# Designing a minibinder against a TfoX/Sxy family protein

The target is a TfoX/Sxy family protein from Pseudomonadota, or possibly one domain of it. Its binding site is built from strands and loops, and it mixes aromatic, methionine and charged side chains.

Target sequence: MAWRKSPQALVALFDATLPDDPRVERRKMFGYPAAFANGYLFAGLHQEDLILRLPAEGREEAVRKIGARPFEPMPARTMRDYVALADAHRLDVAKVRPWMARAFTYAQSLPPKPAKRAKAKPAKKPVRK

The starting binder has 63 residues and three helices: MTEEEAREELRKFAEFNLDEDEMLLPFAALGARLIDIMDEETAKRLLKRYWEIFREYRRAARR

Backbone model:
Amino acid sequence: MAWRKSPQALVALFDATLPDDPRVERRKMFGYPAAFANGYLFAGLHQEDLILRLPAEGREEAVRKIGARPFEPMPARTMRDYVALADAHRLDVAKVRPWMARAFTYAQSLPPKPAKRAKAKPAKKPVRK
Amino acid sequence: MTEEEAREELRKFAEFNLDEDEMLLPFAALGARLIDIMDEETAKRLLKRYWEIFREYRRAARR
Repeated sequence: MAWRKSPQALVALFDATLPDDPRVERRKMFGYPAAFANGYLFAGLHQEDLILRLPAEGREEAVRKIGARPFEPMPARTMRDYVALADAHRLDVAKVRPWMARAFTYAQSLPPKPAKRAKAKPAKKPVRK
Repeated sequence: MTEEEAREELRKFAEFNLDEDEMLLPFAALGARLIDIMDEETAKRLLKRYWEIFREYRRAARR
């Protein structure tokens, strides 16, 4: 399997369907767009796939309604909370936007997780106050 | 991509508070990049090595 950039149309779909909310944190991982909320990766692109983190019912519904599949980014390695939707840019923005919103809402419902660890102070003893 | 460059990227990712599922995505992207520039067997061995190095960094960061 060769590395491929996400199609520009898929990147545009991702941007158009991402919730317009300051709590969304965008990043890139090895050239692929990714979105975090509440410290959790809730959506991202990998090659031609749109990746969504959803609760079990939502994942099952995505399989039935929009043809998503379990996301197995490497052999025998399934991302259990995620589904992948191939070529999502072929769907209407209006069809994809609710799924992006559901993934965002799910991430917000989880216990807060800091996106990065705080750097340790370079000190021999803790400094009070 | 050199081993030193890969280690630097893995160290950066270890500082992010990603769970094990979340980390599979960047490694899939890394694997795909390796296969694009080298034979599949070499890429698989290198990806496995990078995964082991990442787990070492993550264990140190989590304690």

All structures and outcomes here are computed, and none has been confirmed by experiment. Each design changes the binder of the current lead, which at first is the starting sequence.

## Design 1: A29M

Problem: How does the binder fare when Ala29, in helix 2, becomes methionine?

Solution: It ranks about the same, and the change is not kept. Alanine lies against target Phe30 and Tyr32, and methionine also reaches target Met29 and His46. Its flexible chain seems to fit, but contacts shift elsewhere too, with no net gain.

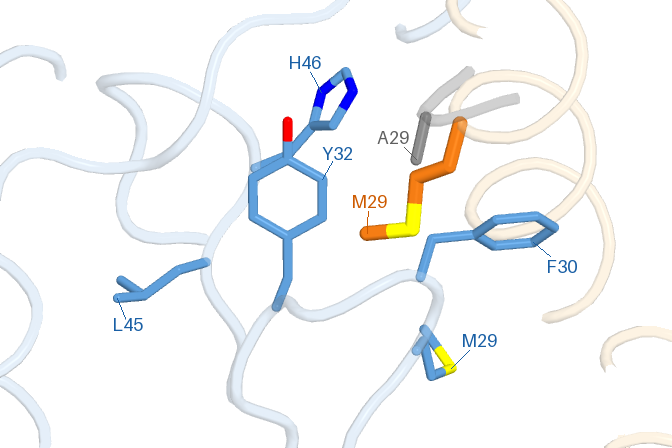
A29M near target Met29, Phe30, Tyr32 and His46, with the old side chain gray, the new one orange and target residues blue. In every panel, a dashed line is a polar contact in that particular model; the discussion ignores those that don't recur across predictions.

## Design 2: A61K

Problem: What follows from placing lysine at binder position 61, late in helix 3?

Solution: The prediction is essentially unchanged, and the lead stands. Alanine and lysine both only graze target Arg117, so the added positive charge is probably too peripheral to matter.

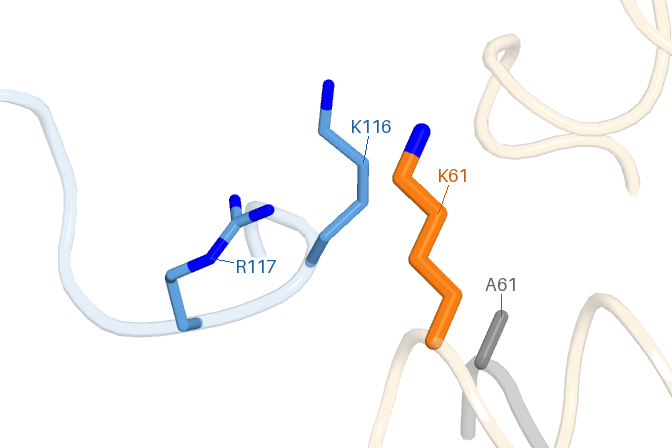
A61K beside target Lys116 and Arg117.

## Design 3: L18D

Problem: Binder Leu18 sits in the loop between helices 1 and 2. What does aspartate do there?

Solution: It underperforms in silico and is discarded. Leucine rests on target Phe36, whereas the aspartate design cannot be placed reliably. A charged carboxylate is likely a poor substitute for hydrocarbon against an aromatic ring.

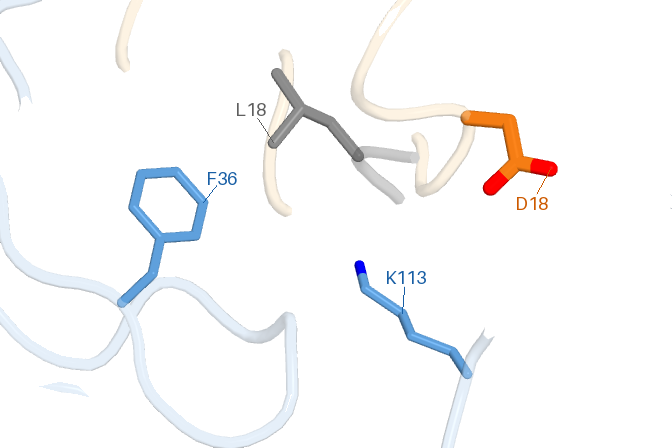
L18D with target Phe36 and Lys113.

## Design 4: A61G

Problem: What if binder Ala61 is trimmed to glycine?

Solution: The design draws level with the current lead, which stays. The faint contact with target Arg117 disappears. Since lysine also makes no difference, this position appears to contribute little.

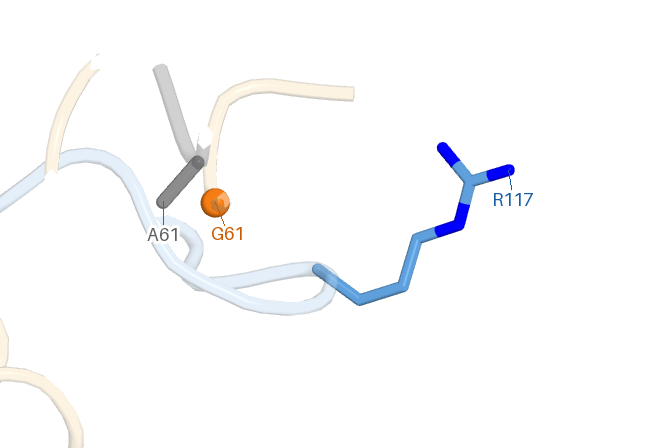
A61G near target Arg117.

## Design 5: D36E

Problem: How does lengthening binder Asp36 to glutamate, late in helix 2, affect the ranking?

Solution: The ranking hardly moves, so aspartate stays. Both acids lean on target Trp3, and the extra methylene preserves the charge without finding a new partner.

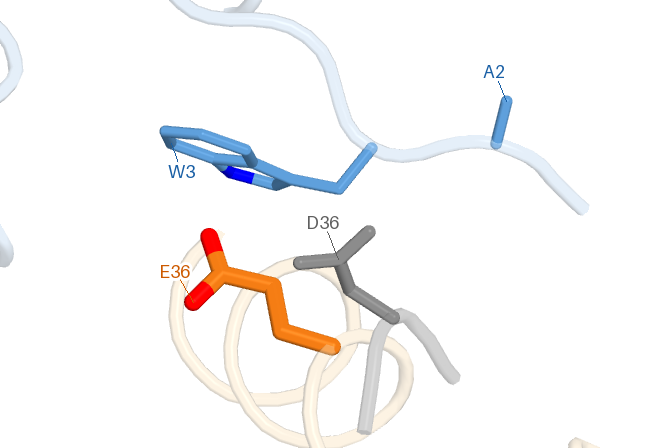
D36E beside target Ala2 and Trp3.

## Design 6: A32N/I35L

Problem: In the binder's helix 2, Ala32 becomes asparagine and Ile35 becomes leucine. What is the result?

Solution: The pair comes out ahead in the prediction and becomes the current lead. Asn32 still touches target Trp3, though this model lacks alanine's backbone hydrogen bond to it. Ile35 lies against target Met1, while leucine only brushes target Met1 and Ala2. These contacts do not explain the gain, and neither change can be credited alone.

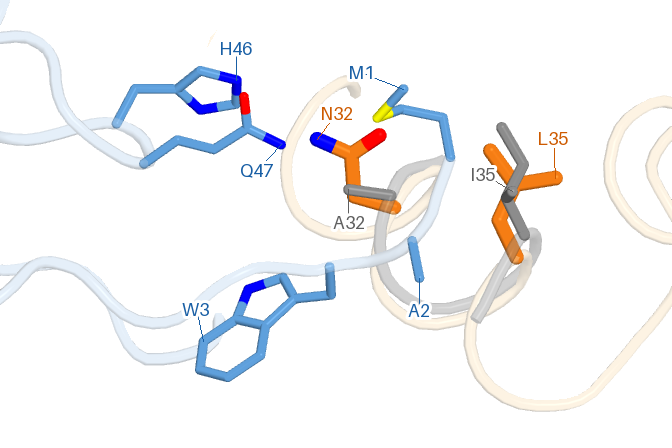
A32N/I35L with target Met1, Ala2, Trp3, His46 and Gln47.

## Design 7: E15H

Problem: What happens when histidine replaces binder Glu15 in helix 1?

Solution: The two rank alike, and the lead is retained. Glutamate only skirts target Lys116 and Arg117, and histidine skirts just the lysine. With no salt bridge to lose, the negative charge seems dispensable.

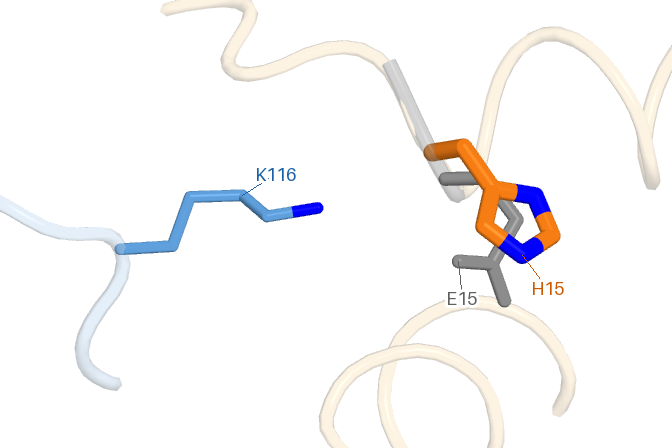
E15H near target Lys116, with the old binder laid onto the new pose.

## Design 8: D19E/L25F

Problem: How does the binder fare with glutamate for loop residue Asp19 and phenylalanine for Leu25 in helix 2?

Solution: It ranks lower, and both changes are dropped. Asp19 has only marginal contacts, while glutamate reaches target Tyr40 and forms a salt bridge with target Arg53. Leu25 nestles among target Met29, Leu41, His46, Phe71 and Met79. Phenylalanine loses the histidine and adds target Tyr32 and Leu45. The rigid ring may suit this largely hydrophobic pocket less well, although the pairing leaves the cause open.

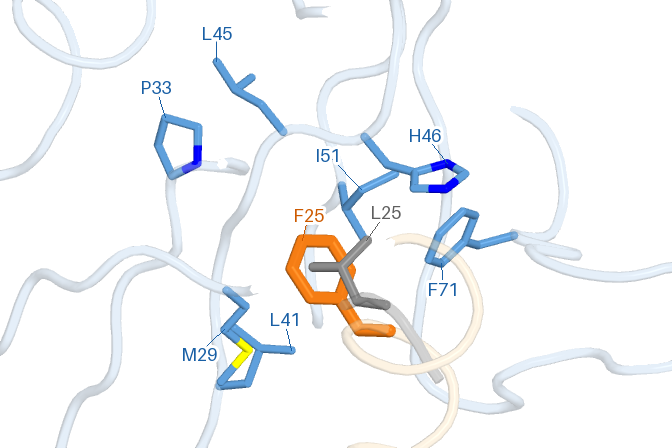
L25F among target Met29, Leu41, Leu45, His46, Ile51 and Phe71.

## Design 9: L24F

Problem: What does phenylalanine do in place of binder Leu24, in helix 2?

Solution: This design comes out behind in the prediction, so leucine stays. Phenylalanine keeps leucine's contacts with target Arg77 and Met79 and adds target Met74. The contacts alone do not account for the loss, but a flat ring may fit this loop less comfortably.

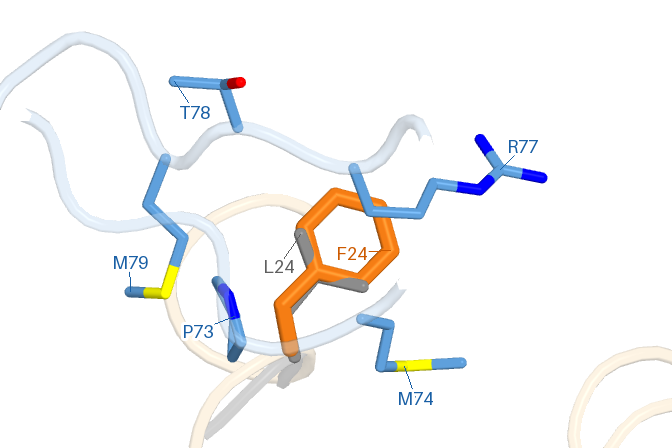
L24F beside target Met74, Arg77 and Met79.

## Design 10: E22I/P26W

Problem: Binder Glu22 becomes isoleucine and Pro26 becomes tryptophan, both in helix 2. How does the pair rank?

Solution: It ranks far lower and is discarded. In the current lead, Glu22 forms salt bridges with target Arg53 and Lys113 and a hydrogen bond to the backbone of target Leu41. Pro26 fits against target Met29 and Phe30. The new design has no dependable modelled position. Isoleucine cannot make those polar bonds and tryptophan may be too bulky, so either could be responsible.

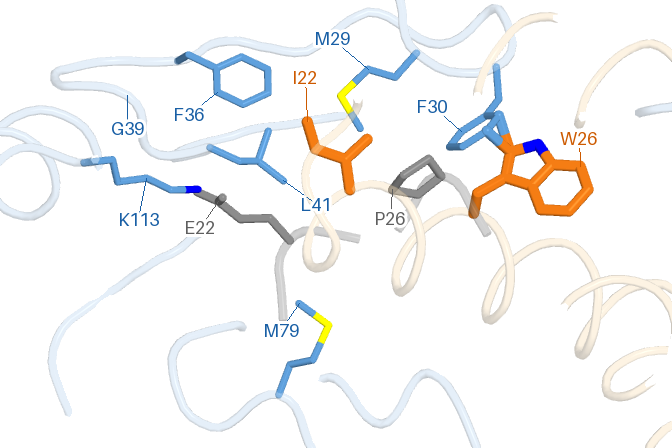
E22I/P26W with target Met29, Phe30, Leu41 and Lys113.

## Design 11: D21E

Problem: What comes of extending binder Asp21 to glutamate, at the start of helix 2?

Solution: The design outperforms the current lead in silico and replaces it. Aspartate sits close to the like-charged target Asp81. Glutamate does too, but it also lies along target Met79, Asp81 and Tyr82 and hydrogen-bonds to the backbone of target Arg80 and Asp81. The longer reach plausibly lets these interactions outweigh the repulsion.

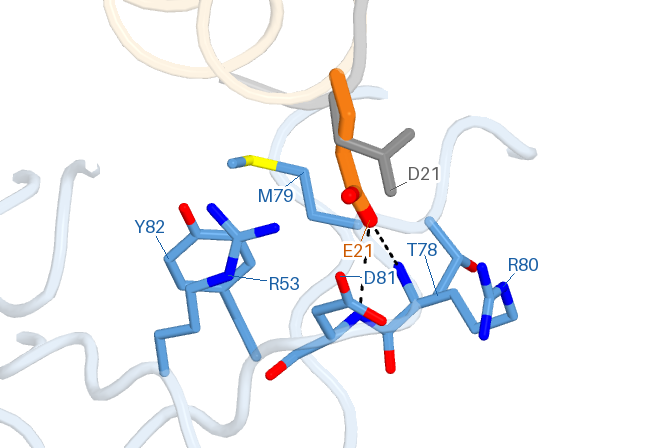
D21E with target Met79, Arg80, Asp81 and Tyr82.

## Design 12: A28F

Problem: How does phenylalanine fare at binder position 28, an alanine in the middle of helix 2?

Solution: It falls far behind in the prediction and is not kept. Alanine tucks against target Pro73 and Met74. The ring keeps the proline but trades the methionine for target His46 and Phe71. Binder Leu25 and Asn32 also lose contacts, which suggests that the bulk disturbs how the helix sits.

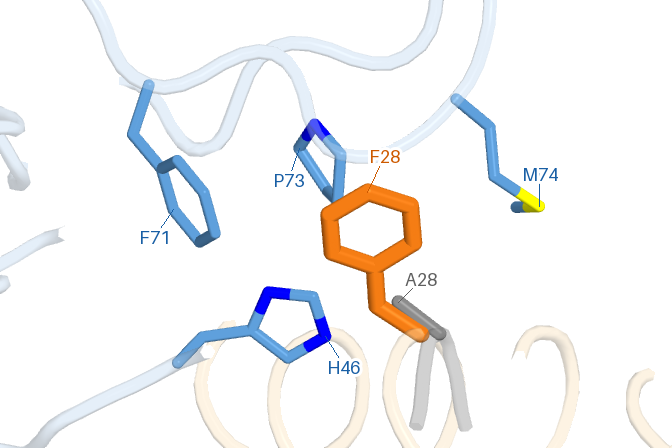
A28F among target His46, Phe71, Pro73 and Met74.

## Design 13: A29V/R33P

Problem: What happens when the binder's helix 2 takes valine for Ala29 and proline for Arg33?

Solution: The design underperforms badly in silico, and the lead holds. Ala29 touches target Tyr32, while Arg33 lies on target Trp3 and hydrogen-bonds to the backbone of target Phe30. After the changes, the modelled placement is uncertain. Proline inside a helix breaks backbone hydrogen bonding, making it a likely cause. Methionine is tolerated at position 29, but valine's branched shape could also contribute.

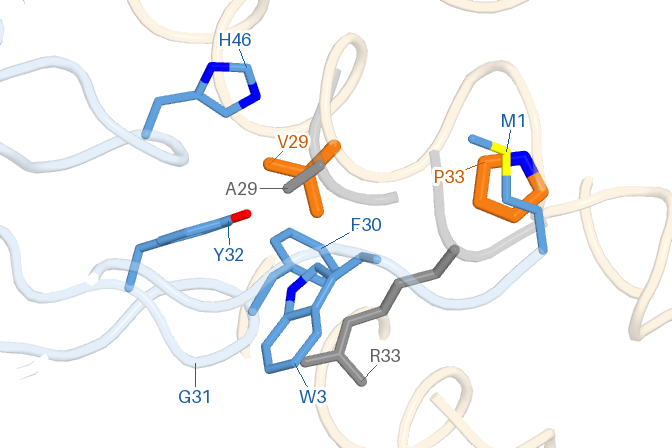
A29V/R33P near target Trp3, Phe30 and Tyr32.

## Design 14: R62A

Problem: What is the effect of reducing binder Arg62 to alanine, at the end of helix 3?

Solution: The prediction shows no real difference, so arginine remains. It merely brushes target Pro114, and alanine brushes target Arg117 and Ala118 instead. Like its neighbour, this position looks peripheral.

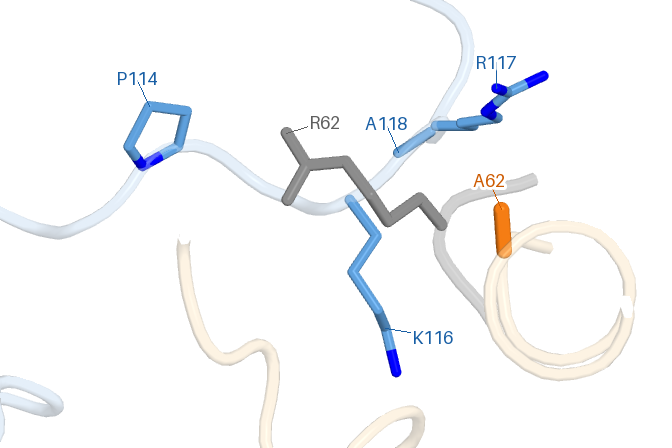
R62A near target Pro114, Arg117 and Ala118.

## Design 15: E22R

Problem: What if the charge of binder Glu22 is reversed with arginine?

Solution: The design ranks far lower and is dropped, with no trustworthy placement on the target. Arginine would bring positive charge toward target Arg53 and Lys113, glutamate's salt-bridge partners. This single change supports the inference that the acid anchors the interface, as the isoleucine design also suggests.

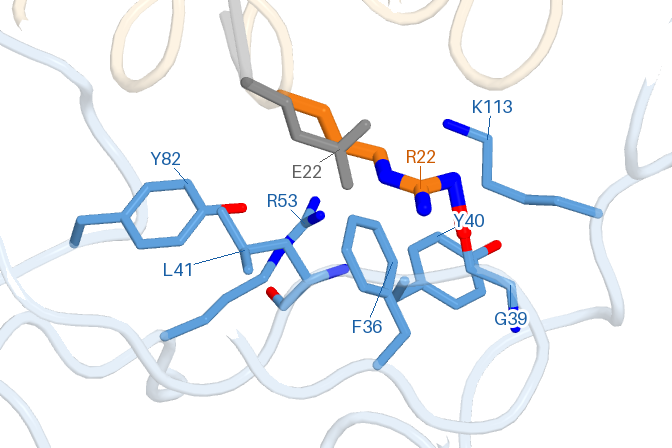
E22R with target Leu41, Arg53 and Lys113.

## Design 16: L18F/N32S

Problem: How does the binder rank with phenylalanine for Leu18 in the loop and serine for Asn32 in helix 2?

Solution: It comes out behind in the prediction, and neither change is kept. Phe18 retains leucine's contact with target Phe36 and adds target Met29. In the current lead, Asn32 touches target Met1, Ala2 and Trp3, with a backbone hydrogen bond to the last. Serine instead hydrogen-bonds to target His46 and Gln47. Losing hold of the target's N-terminus may be the cost, but the larger residue at 18 could share the blame.

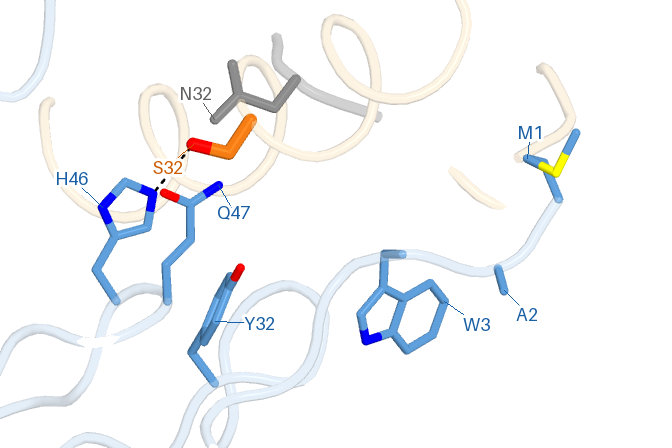
N32S with target Met1, Ala2, Trp3, His46 and Gln47.

## Design 17: N17G/R33I

Problem: Binder loop residue Asn17 becomes glycine, and Arg33 in helix 2 becomes isoleucine. What follows?

Solution: The pair comes out far ahead in the prediction and becomes the current lead. Gly17 keeps the backbone hydrogen bond to target Lys113 but loses asparagine's bond to the backbone of target Pro114. Ile33 gives up arginine's hydrogen bond to target Phe30 and lies against both that residue and target Trp3. A hydrophobic side chain may suit these two rings, and glycine may ease the loop's turn, but their contributions cannot be separated.

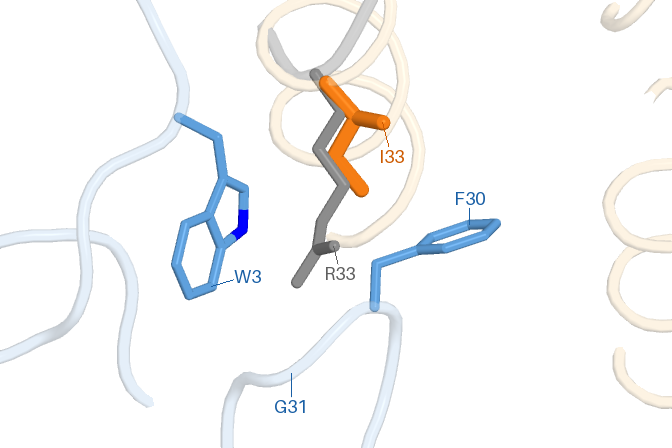
R33I beside target Trp3 and Phe30.

## Design 18: F27M

Problem: What does methionine do in place of binder Phe27, in helix 2?

Solution: It ranks higher and is carried forward as the current lead. Phenylalanine only grazes target Met74, whereas methionine settles against it, probably helped by its flexibility. Further along the helix, binder Ala29 gains contact with target Phe30, and binder Leu35 and Asp36 engage target Ala2.

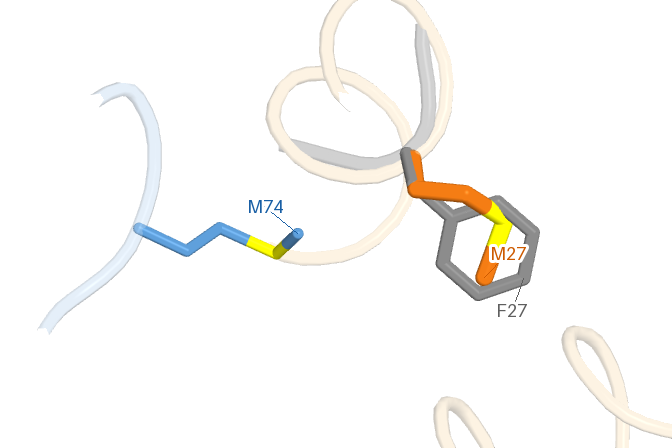
F27M beside target Met74.

## Design 19: F13I/A28G

Problem: How does the binder fare with isoleucine for Phe13 in helix 1 and glycine for Ala28 in helix 2?

Solution: It ties with the current lead, which stays. Ile13 preserves phenylalanine's contacts with target Met29 and Phe30. Glycine loosens alanine's fit against target Pro73 and Met74, while other contacts are both gained and lost. In this pairing, a smaller residue at 28 is tolerated, unlike the bulky ring tried earlier.

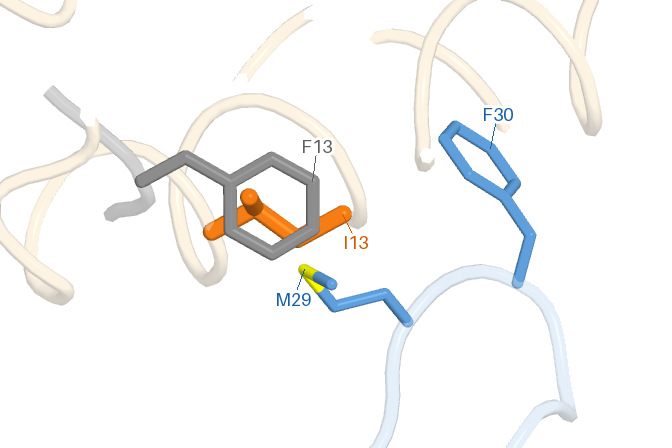
F13I beside target Met29 and Phe30.

## What this target wants from a binder

The best design overall is Design 18, which carries N17G/D21E/F27M/A32N/R33I/I35L. It ranks far higher than the start, and its interface is predicted with confidence.

Final sequence: MTEEEAREELRKFAEFGLDEEEMLLPMAALGNILLDIMDEETAKRLLKRYWEIFREYRRAARR

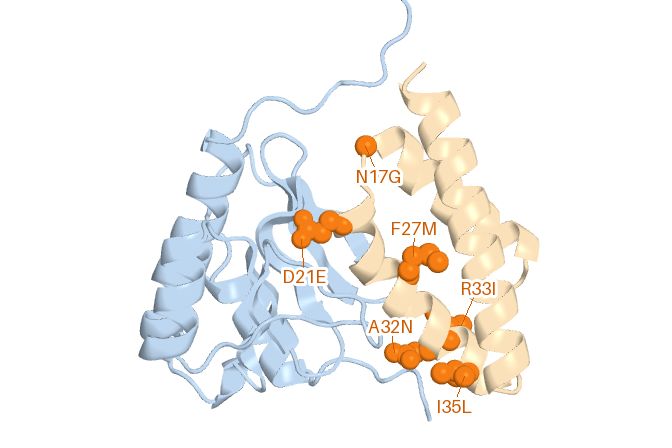
The whole final complex, with the target pale blue, the binder pale orange and side chains that differ from the start as orange spheres.

The binder's helix 2 carries most of the modelled interface. At its start, the predictions favor two glutamates: binder Glu22 for the charges of target Arg53 and Lys113, and binder Glu21 to reach the backbone of target Arg80 and Asp81.

Around these, they favor hydrophobic side chains of moderate size. Binder Leu18 covers target Phe36, binder Leu24 and Met27 meet target Met74, and binder Leu25 fills the pocket around target Leu41 and Phe71. Position 28 appears to need a small residue, and binder Phe13 and Pro26 lie against target Met29 and Phe30. Binder Gly17 with Ile33, and Asn32 with Leu35, are favored as pairs, with positions 32 and 33 facing target Trp3. The changes tried at binder positions 15, 36, 61 and 62 make little difference.

The predictions argue against removing the acid at binder position 22, placing an acid at 18, or putting phenylalanine at 24 or 28. On the weaker evidence of paired changes, they also disfavor large rings at 18, 25 and 26, serine at 32 and proline at 33.